# Swaps in an antibody Fv against 7,8-dihydroneopterin aldolase

The binder covered a patch of 7,8-dihydroneopterin aldolase where strands and proline-rich loops met helices bearing many acidic side chains. All structures and binding effects described here were predicted, not measured.

Target: MENSPPLGAFSLTGEPRTDIFGVMTGVLRISRLRFYGYHGILPEEREEGQPFEVDLELSWDMSGAVDSDRLEDTVDYRKVVERVRDAVTSPPVELLEHLAGRILGGLREAFPELTGIVVRARKPEPPIPGVMGGVEVELRWP

Starting design: VH: QVQLVQSGAEVKKPGASVKVSCKAFGYTFKRIRIHWVRQAPGQGLEWVGWIFTPAGYTNYAQKFQGRVTMTRDTSISTAYMELSRLRSDDTAVYYCARLARQSRGKSIWGQGTMVTVSS VL: DIQMTQSPSSVSASVGDRVTIACRASESVKNHLNWYQQRPGKAPQLLIYAASKLKSGVPSRFSGSGSGTDFTLTINSLQPEDFATYYCQQNYYDTYTFGGGTKLEIK

The two are predicted to dock like this:
Amino acid sequence: MENSPPLGAFSLTGEPRTDIFGVMTGVLRISRLRFYGYHGILPEEREEGQPFEVDLELSWDMSGAVDSDRLEDTVDYRKVVERVRDAVTSPPVELLEHLAGRILGGLREAFPELTGIVVRARKPEPPIPGVMGGVEVELRWP
Amino acid sequence: QVQLVQSGAEVKKPGASVKVSCKAFGYTFKRIRIHWVRQAPGQGLEWVGWIFTPAGYTNYAQKFQGRVTMTRDTSISTAYMELSRLRSDDTAVYYCARLARQSRGKSIWGQGTMVTVSS
Amino acid sequence: DIQMTQSPSSVSASVGDRVTIACRASESVKNHLNWYQQRPGKAPQLLIYAASKLKSGVPSRFSGSGSGTDFTLTINSLQPEDFATYYCQQNYYDTYTFGGGTKLEIK
Repeated sequence: MENSPPLGAFSLTGEPRTDIFGVMTGVLRISRLRFYGYHGILPEEREEGQPFEVDLELSWDMSGAVDSDRLEDTVDYRKVVERVRDAVTSPPVELLEHLAGRILGGLREAFPELTGIVVRARKPEPPIPGVMGGVEVELRWP
Repeated sequence: QVQLVQSGAEVKKPGASVKVSCKAFGYTFKRIRIHWVRQAPGQGLEWVGWIFTPAGYTNYAQKFQGRVTMTRDTSISTAYMELSRLRSDDTAVYYCARLARQSRGKSIWGQGTMVTVSS
Repeated sequence: DIQMTQSPSSVSASVGDRVTIACRASESVKNHLNWYQQRPGKAPQLLIYAASKLKSGVPSRFSGSGSGTDFTLTINSLQPEDFATYYCQQNYYDTYTFGGGTKLEIK
């Protein structure tokens, strides 16, 4: 719980700092990214492929970007989308958990400023009789 | 083995619509992606879009967005492509195809359907 | 959509020649690049997938190279059956855009 003023509220010269926002943790949500992939253990999944969907929730201190309105002070979600695309369209893996872990780990490595990541990876149309709403794995860090 | 058999040639006037069918034989149609690719006389290949047969998810080339509709009927193993508001530069052979993206590189094409648009 | 640009649009060559065909993508497609051969009156046939992997049954005189945005198809020791039109095609995304084609003609 962040209930106190941030450290460094005063300069080394004793002058007060007038940061209006302080630390401002925000969440960027990217929903229903859809890419075609061949992940799975079933022969038809590996041969024919299927659409995969990915949701992301990315958390970090957004105070810099809120203050500056500059692209270099934020997480560029275009690059985030590119990394998800690369993960889903990369050589197939067997488990949906592994795909979700690949996405989470890649984002954590590429964007060290992130303080939280939620990845939801989904097969909306898996070749499993009786599954009408898809199959989804959600991973959270931390 | 697997064959894709398309409907016959069509002659249309500008402003009309055409619906081309593509029936699969020797393979379950149930869970595949069917692509449509056209080729104007003397010209190169142009990708129109694909349909994922279980849920009918589609993806169309930007050029055709708003004019093309792809559907399927899994009970008769048939995919359809409908192109509306035809113009003379839509004159082409239209192919349906299964274009596997990975591994063994399977490529299965229908025989093509000539669509002629002339006034 | 990703644009694919092929060059040259046509080439004249003799049996036994070495021919190279170039393909450029408007943005990176990594190695998700196929090469097709189309003979007159026939549907296209896959030659190379994943930029450099030869489809089973395709003669070893065909080879592909490149990654990212720049790709090359090479035919060593051209044979009579190789006179056809060649297309590159990207499949990095959900789209399957083709290059404009290169017609290979007998000199």

Numbering runs sequentially along each chain. Binder residues are marked heavy or light, and unmarked residues belong to the target. Each mutant was made from, and compared with, the baseline, meaning the best design so far.

## Heavy R33->W and heavy A55->Y

Heavy R33->W with heavy A55->Y gave a large predicted loss. The CDR-H1 arginine had rested against Y36, and the CDR-H2 alanine against E125. Two bulky rings may have crowded these sites, but the mutant could not be placed reliably on the target. The baseline stayed.

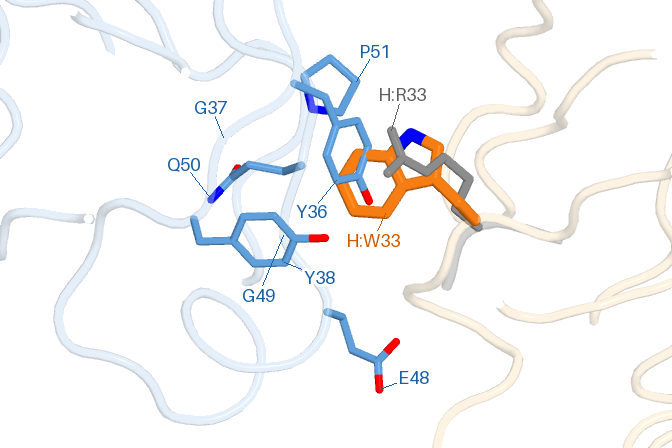
Heavy R33->W is overlaid near target Y36 and Y38, with the old side chain gray, the new one orange and target residues blue. Throughout, dashed lines are the polar contacts of just the one model drawn; the text goes by what most predictions agree on, which may be fewer bonds.

## Heavy R31->M, heavy F52->L and heavy T58->Q

These three swaps came out far behind in the prediction and were dropped. Heavy R31 had hydrogen-bonded to Q50 and the backbones of G49 and E125, bonds a methionine side chain cannot donate. Heavy F52 had lain against Y36, Q50, P51 and E125, while heavy T58 only grazed R34. The first two swaps seemed the likelier causes, although the new contacts were uncertain.

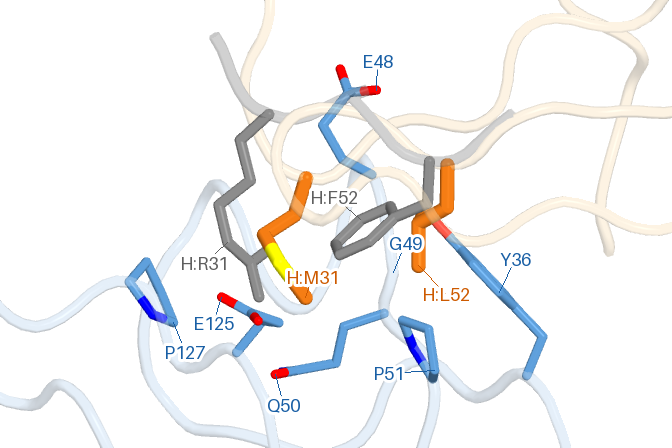
Heavy R31->M and heavy F52->L are overlaid near target Y36, Q50 and E125.

## Heavy R33->M and heavy F52->L

Pairing heavy R33->M with heavy F52->L was expected to hurt greatly, so the baseline held. Both original residues had touched Y36. Their replacements lacked the flat guanidinium and phenyl groups that suit a tyrosine ring, a possible explanation that no dependable binding geometry was available to support.

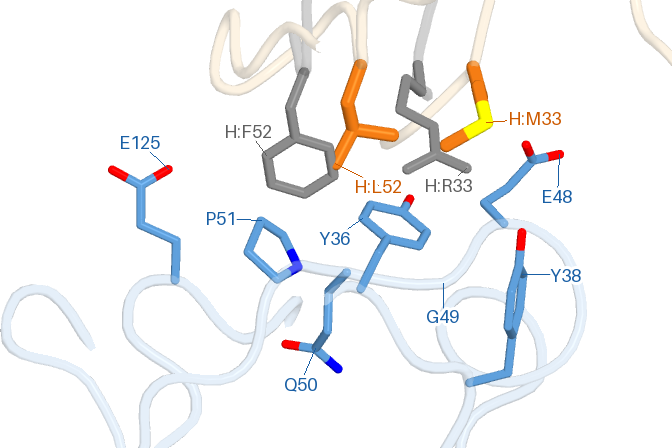
Heavy R33->M and heavy F52->L appear beside target Y36, Q50 and P51.

## Heavy R33->I, heavy R101->Y and light Y92->W

This combination was predicted to be very harmful and was set aside. Besides altering the heavy R33 contact with Y36, it replaced heavy R101 in CDR-H3, which had hydrogen-bonded to Y38 and the T89 backbone. Light Y92 in CDR-L3 had leaned on R85 and bonded to D86, and tryptophan lacks its hydroxyl. The mutant's placement was uncertain, and no single swap could be blamed.

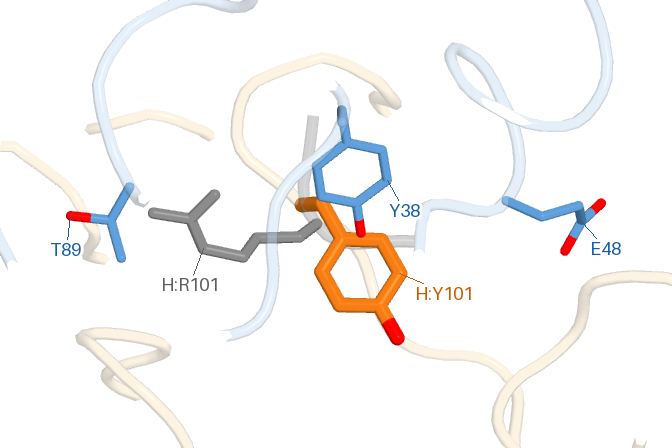
Heavy R101->Y is overlaid near target Y38, E48 and T89.

## Heavy Y27->H and heavy F52->S

A large predicted loss followed heavy Y27->H with heavy F52->S, and neither was kept. Heavy Y27 had only brushed E48, whereas heavy F52 sat among Y36, Q50 and P51. Small, polar serine probably could not fill the ring's space, though the resulting interface was unresolved.

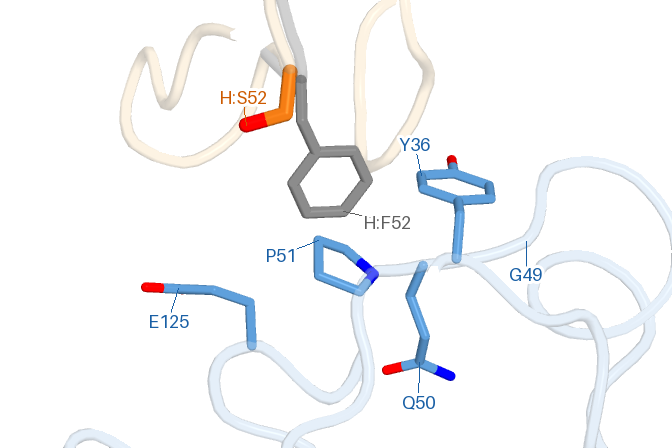
Heavy F52->S is overlaid near target Y36, Q50 and P51.

## Heavy I32->L and heavy Q102->R

With heavy I32->L and heavy Q102->R, the mutant fell far behind in the prediction and was discarded. The isoleucine had contacted E48, and the glutamine had hydrogen-bonded to the R46 backbone. Longer, charged arginine may have fitted that spot poorly, but no trustworthy arrangement emerged.

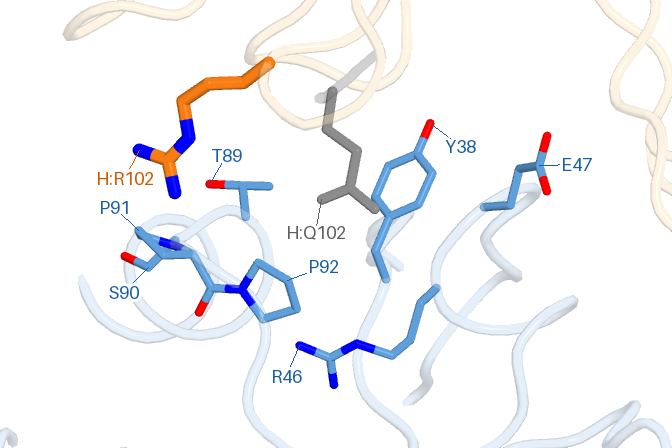
Heavy Q102->R is overlaid near target R46, E47 and P92.

## Heavy I32->N and heavy Y57->R

Together, heavy I32->N and heavy Y57->R were expected to hurt badly, leaving the baseline unchanged. Asparagine put a polar group where isoleucine had met E48. Heavy Y57 in CDR-H2 had nestled against P51 and P124, and prolines pair well with aromatic rings. Losing that ring may have mattered, although the new contacts remained unknown.

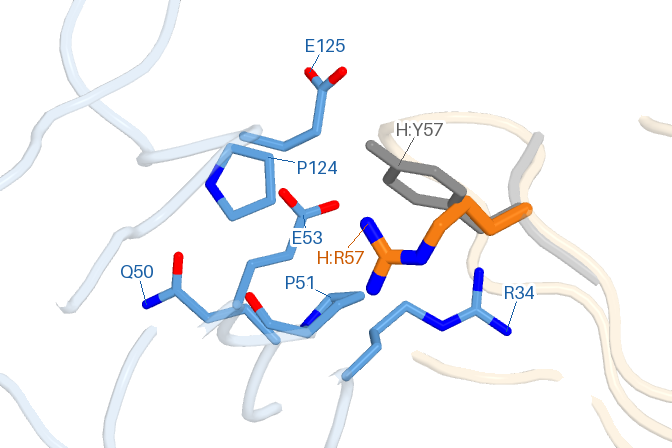
Heavy Y57->R is overlaid near target R34, P51 and P124.

## Heavy Y57->N and heavy R101->L

Heavy Y57->N plus heavy R101->L brought a steep predicted loss and went no further. Asparagine offered little surface for P51 and P124, and leucine's side chain could not bond to the T89 backbone. Either might explain why no convincing complex was found.

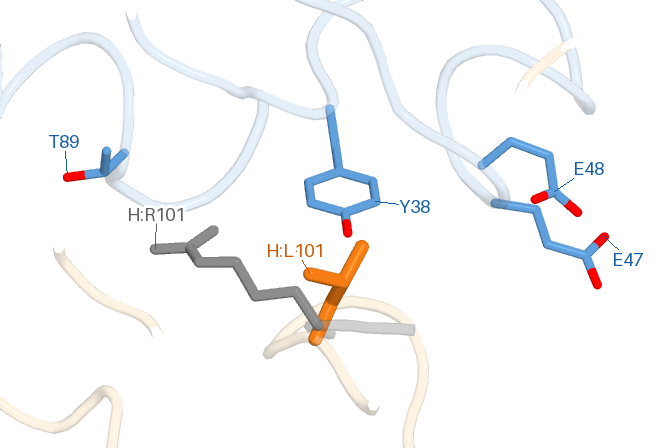
Heavy R101->L is overlaid near target Y38 and T89.

## Heavy R33->I and heavy Q102->V

These two swaps were predicted to be strongly harmful, and the baseline stood. Short, branched hydrocarbons replaced the arginine on Y36 and the glutamine bonded to the R46 backbone. Lost reach and hydrogen bonding were plausible causes, but the binding position was unclear.

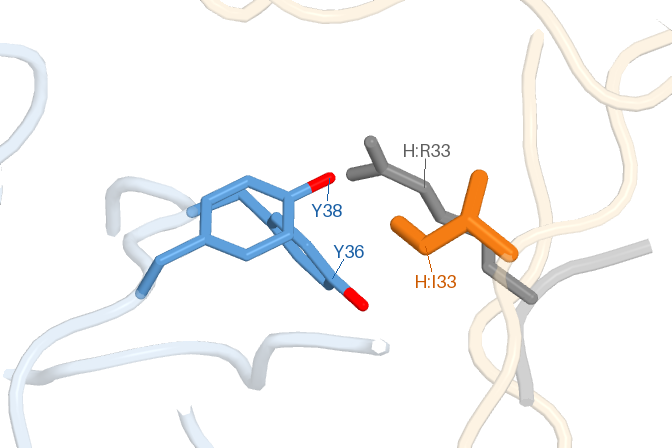
Heavy R33->I appears beside target Y36 and Y38.

## Heavy I32->L and heavy R101->N

Heavy I32->L with heavy R101->N came out ahead in the prediction and became the baseline. Asparagine gave up the T89 backbone bond but still lay against Y38 and hydrogen-bonded to it, while leucine only skimmed E48. Elsewhere, heavy R104 gained contact with E47, and heavy R31 lost its G49 bond and Q50 packing.

A compact polar residue may have suited Y38. The result also suggested that heavy I32->L alone had not caused its earlier predicted loss alongside heavy Q102->R.

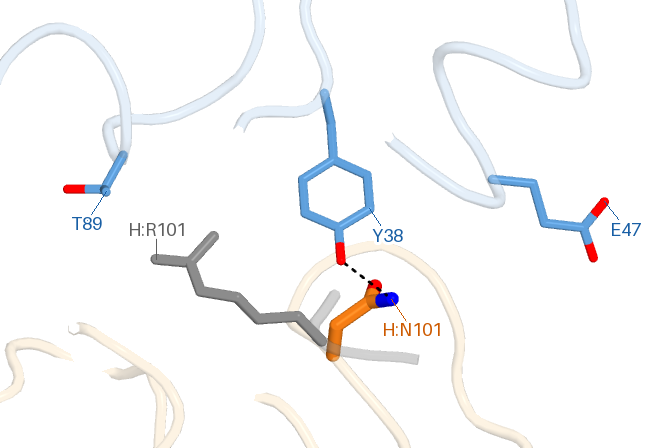
Heavy R101->N appears beside target Y38, E47 and T89.

## Heavy N101->M and light Y93->D

Combining heavy N101->M with light Y93->D was expected to hurt severely, and both were dropped. Methionine removed the amide beside Y38, and aspartate removed a ring resting on R85. Aspartate can pair with arginine, but there was no reliable structure to show such a bridge.

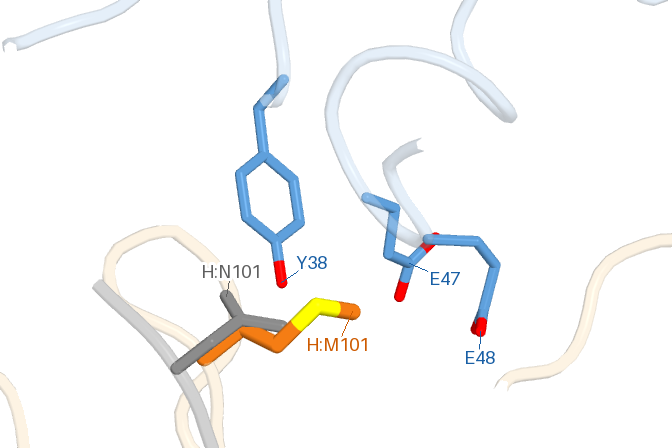
Heavy N101->M is overlaid near target Y38, E47 and E48.

## Heavy A55->G and heavy R104->N

Heavy A55->G and heavy R104->N yielded a predicted gain and were carried forward. Glycine scarcely reached E125, but neighbouring heavy P54 took over that contact. Heavy R104 had touched E47 and formed a salt bridge with E48, whereas asparagine only grazed R46 and E47. Glycine may have let CDR-H2 settle differently, but the contacts did not clearly explain the gain.

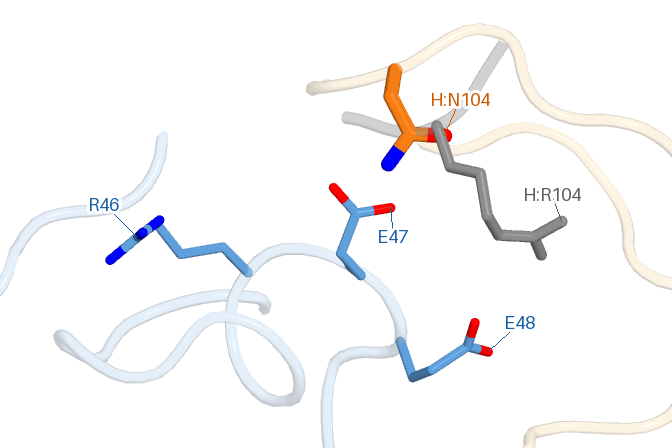
Heavy R104->N appears beside target R46, E47 and E48.

## Heavy K106->I and light D94->H

The mutant carrying heavy K106->I and light D94->H finished far behind in the prediction, so the baseline remained. Isoleucine could not preserve the lysine's salt bridge with E47, and histidine replaced an acidic residue lying against F35. Either charge could have mattered, and the new interface was undetermined.

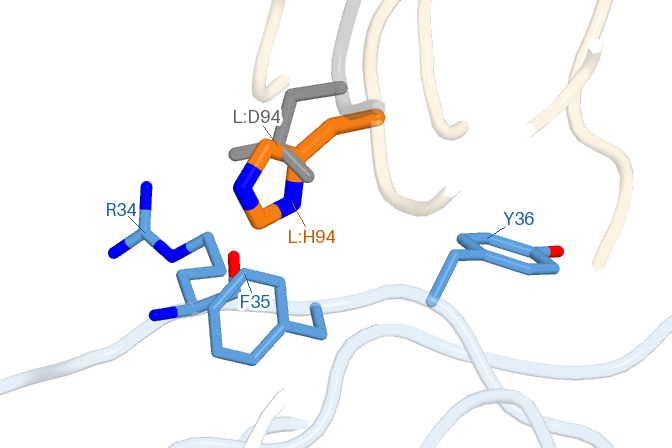
Light D94->H is overlaid near target R34, F35 and Y36.

## Heavy W50->M and heavy N101->V

Heavy W50->M with heavy N101->V was predicted to be very harmful and was not retained. Methionine still touched Y36 and valine still touched Y38, so contacts alone gave no explanation. The broad tryptophan ring or the polar amide may have matched these tyrosines better.

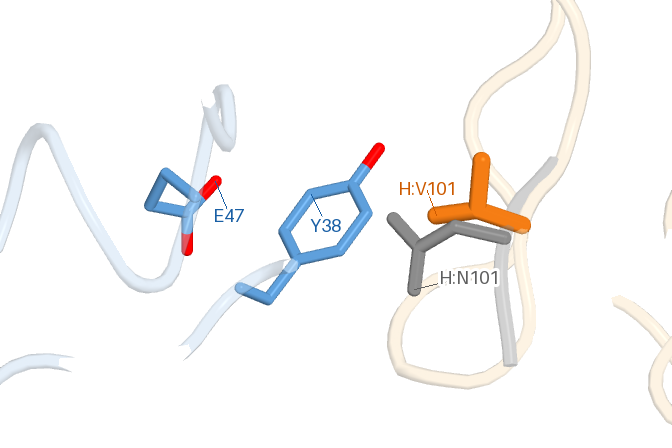
Heavy N101->V appears beside target Y38 and E47.

## Heavy L32->I, heavy N101->G and heavy S103->P

These three swaps were expected to help, and all were kept. The restored isoleucine and the glycine made only faint contact with E48 and Y38, respectively, where their predecessors had packed. Proline kept serine's contact with P92 and also reached Y38. It may have stiffened CDR-H3 while glycine made room, though no swap was tested alone.

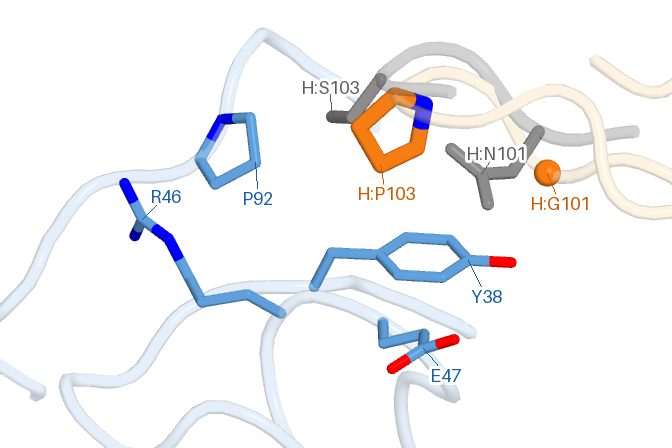
Heavy S103->P and heavy N101->G appear beside target Y38 and P92.

## The final design and what the target wants

That last mutant was the best overall, far ahead of the start in the prediction and with a confidently modelled interface. Its net swaps were heavy A55->G, R101->G, S103->P and R104->N.

Final design: VH: QVQLVQSGAEVKKPGASVKVSCKAFGYTFKRIRIHWVRQAPGQGLEWVGWIFTPGGYTNYAQKFQGRVTMTRDTSISTAYMELSRLRSDDTAVYYCARLAGQPNGKSIWGQGTMVTVSS VL: DIQMTQSPSSVSASVGDRVTIACRASESVKNHLNWYQQRPGKAPQLLIYAASKLKSGVPSRFSGSGSGTDFTLTINSLQPEDFATYYCQQNYYDTYTFGGGTKLEIK

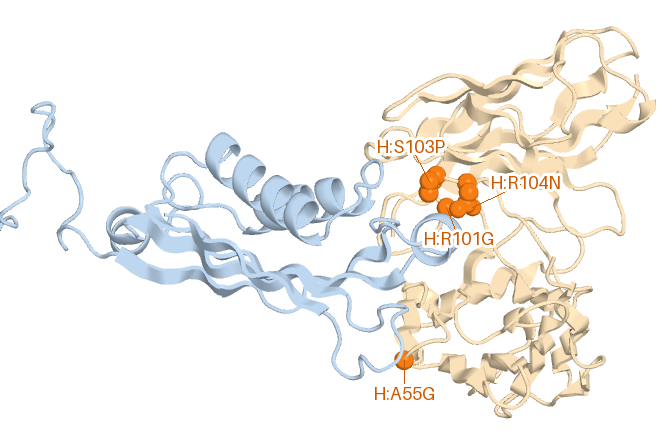
The final complex shows the target in pale blue, the binder in pale orange and the side chains changed from the start as orange spheres.

The predictions favored aromatic rings at heavy W50, F52 and Y57, covering the surface around Y36 and P51. They also favored keeping heavy R31 to bond with Q50 and the E125 backbone, and heavy R33 beside Y36 and Y38. Salt bridges joined heavy R98 to E48, heavy K106 to E47, light K30 to D86 and light D94 to R85, while light Y92 and Y93 lay against R85.

The favored combinations used compact loop residues: glycine at heavy 55, glycine or asparagine at heavy 101, proline at heavy 103 and asparagine at heavy 104. Because swaps always came in groups, individual effects remained inferences. The changes to avoid appeared to be stripping the aromatic rings, replacing heavy R31, R33, Q102 or K106, and putting hydrophobic side chains at heavy 101.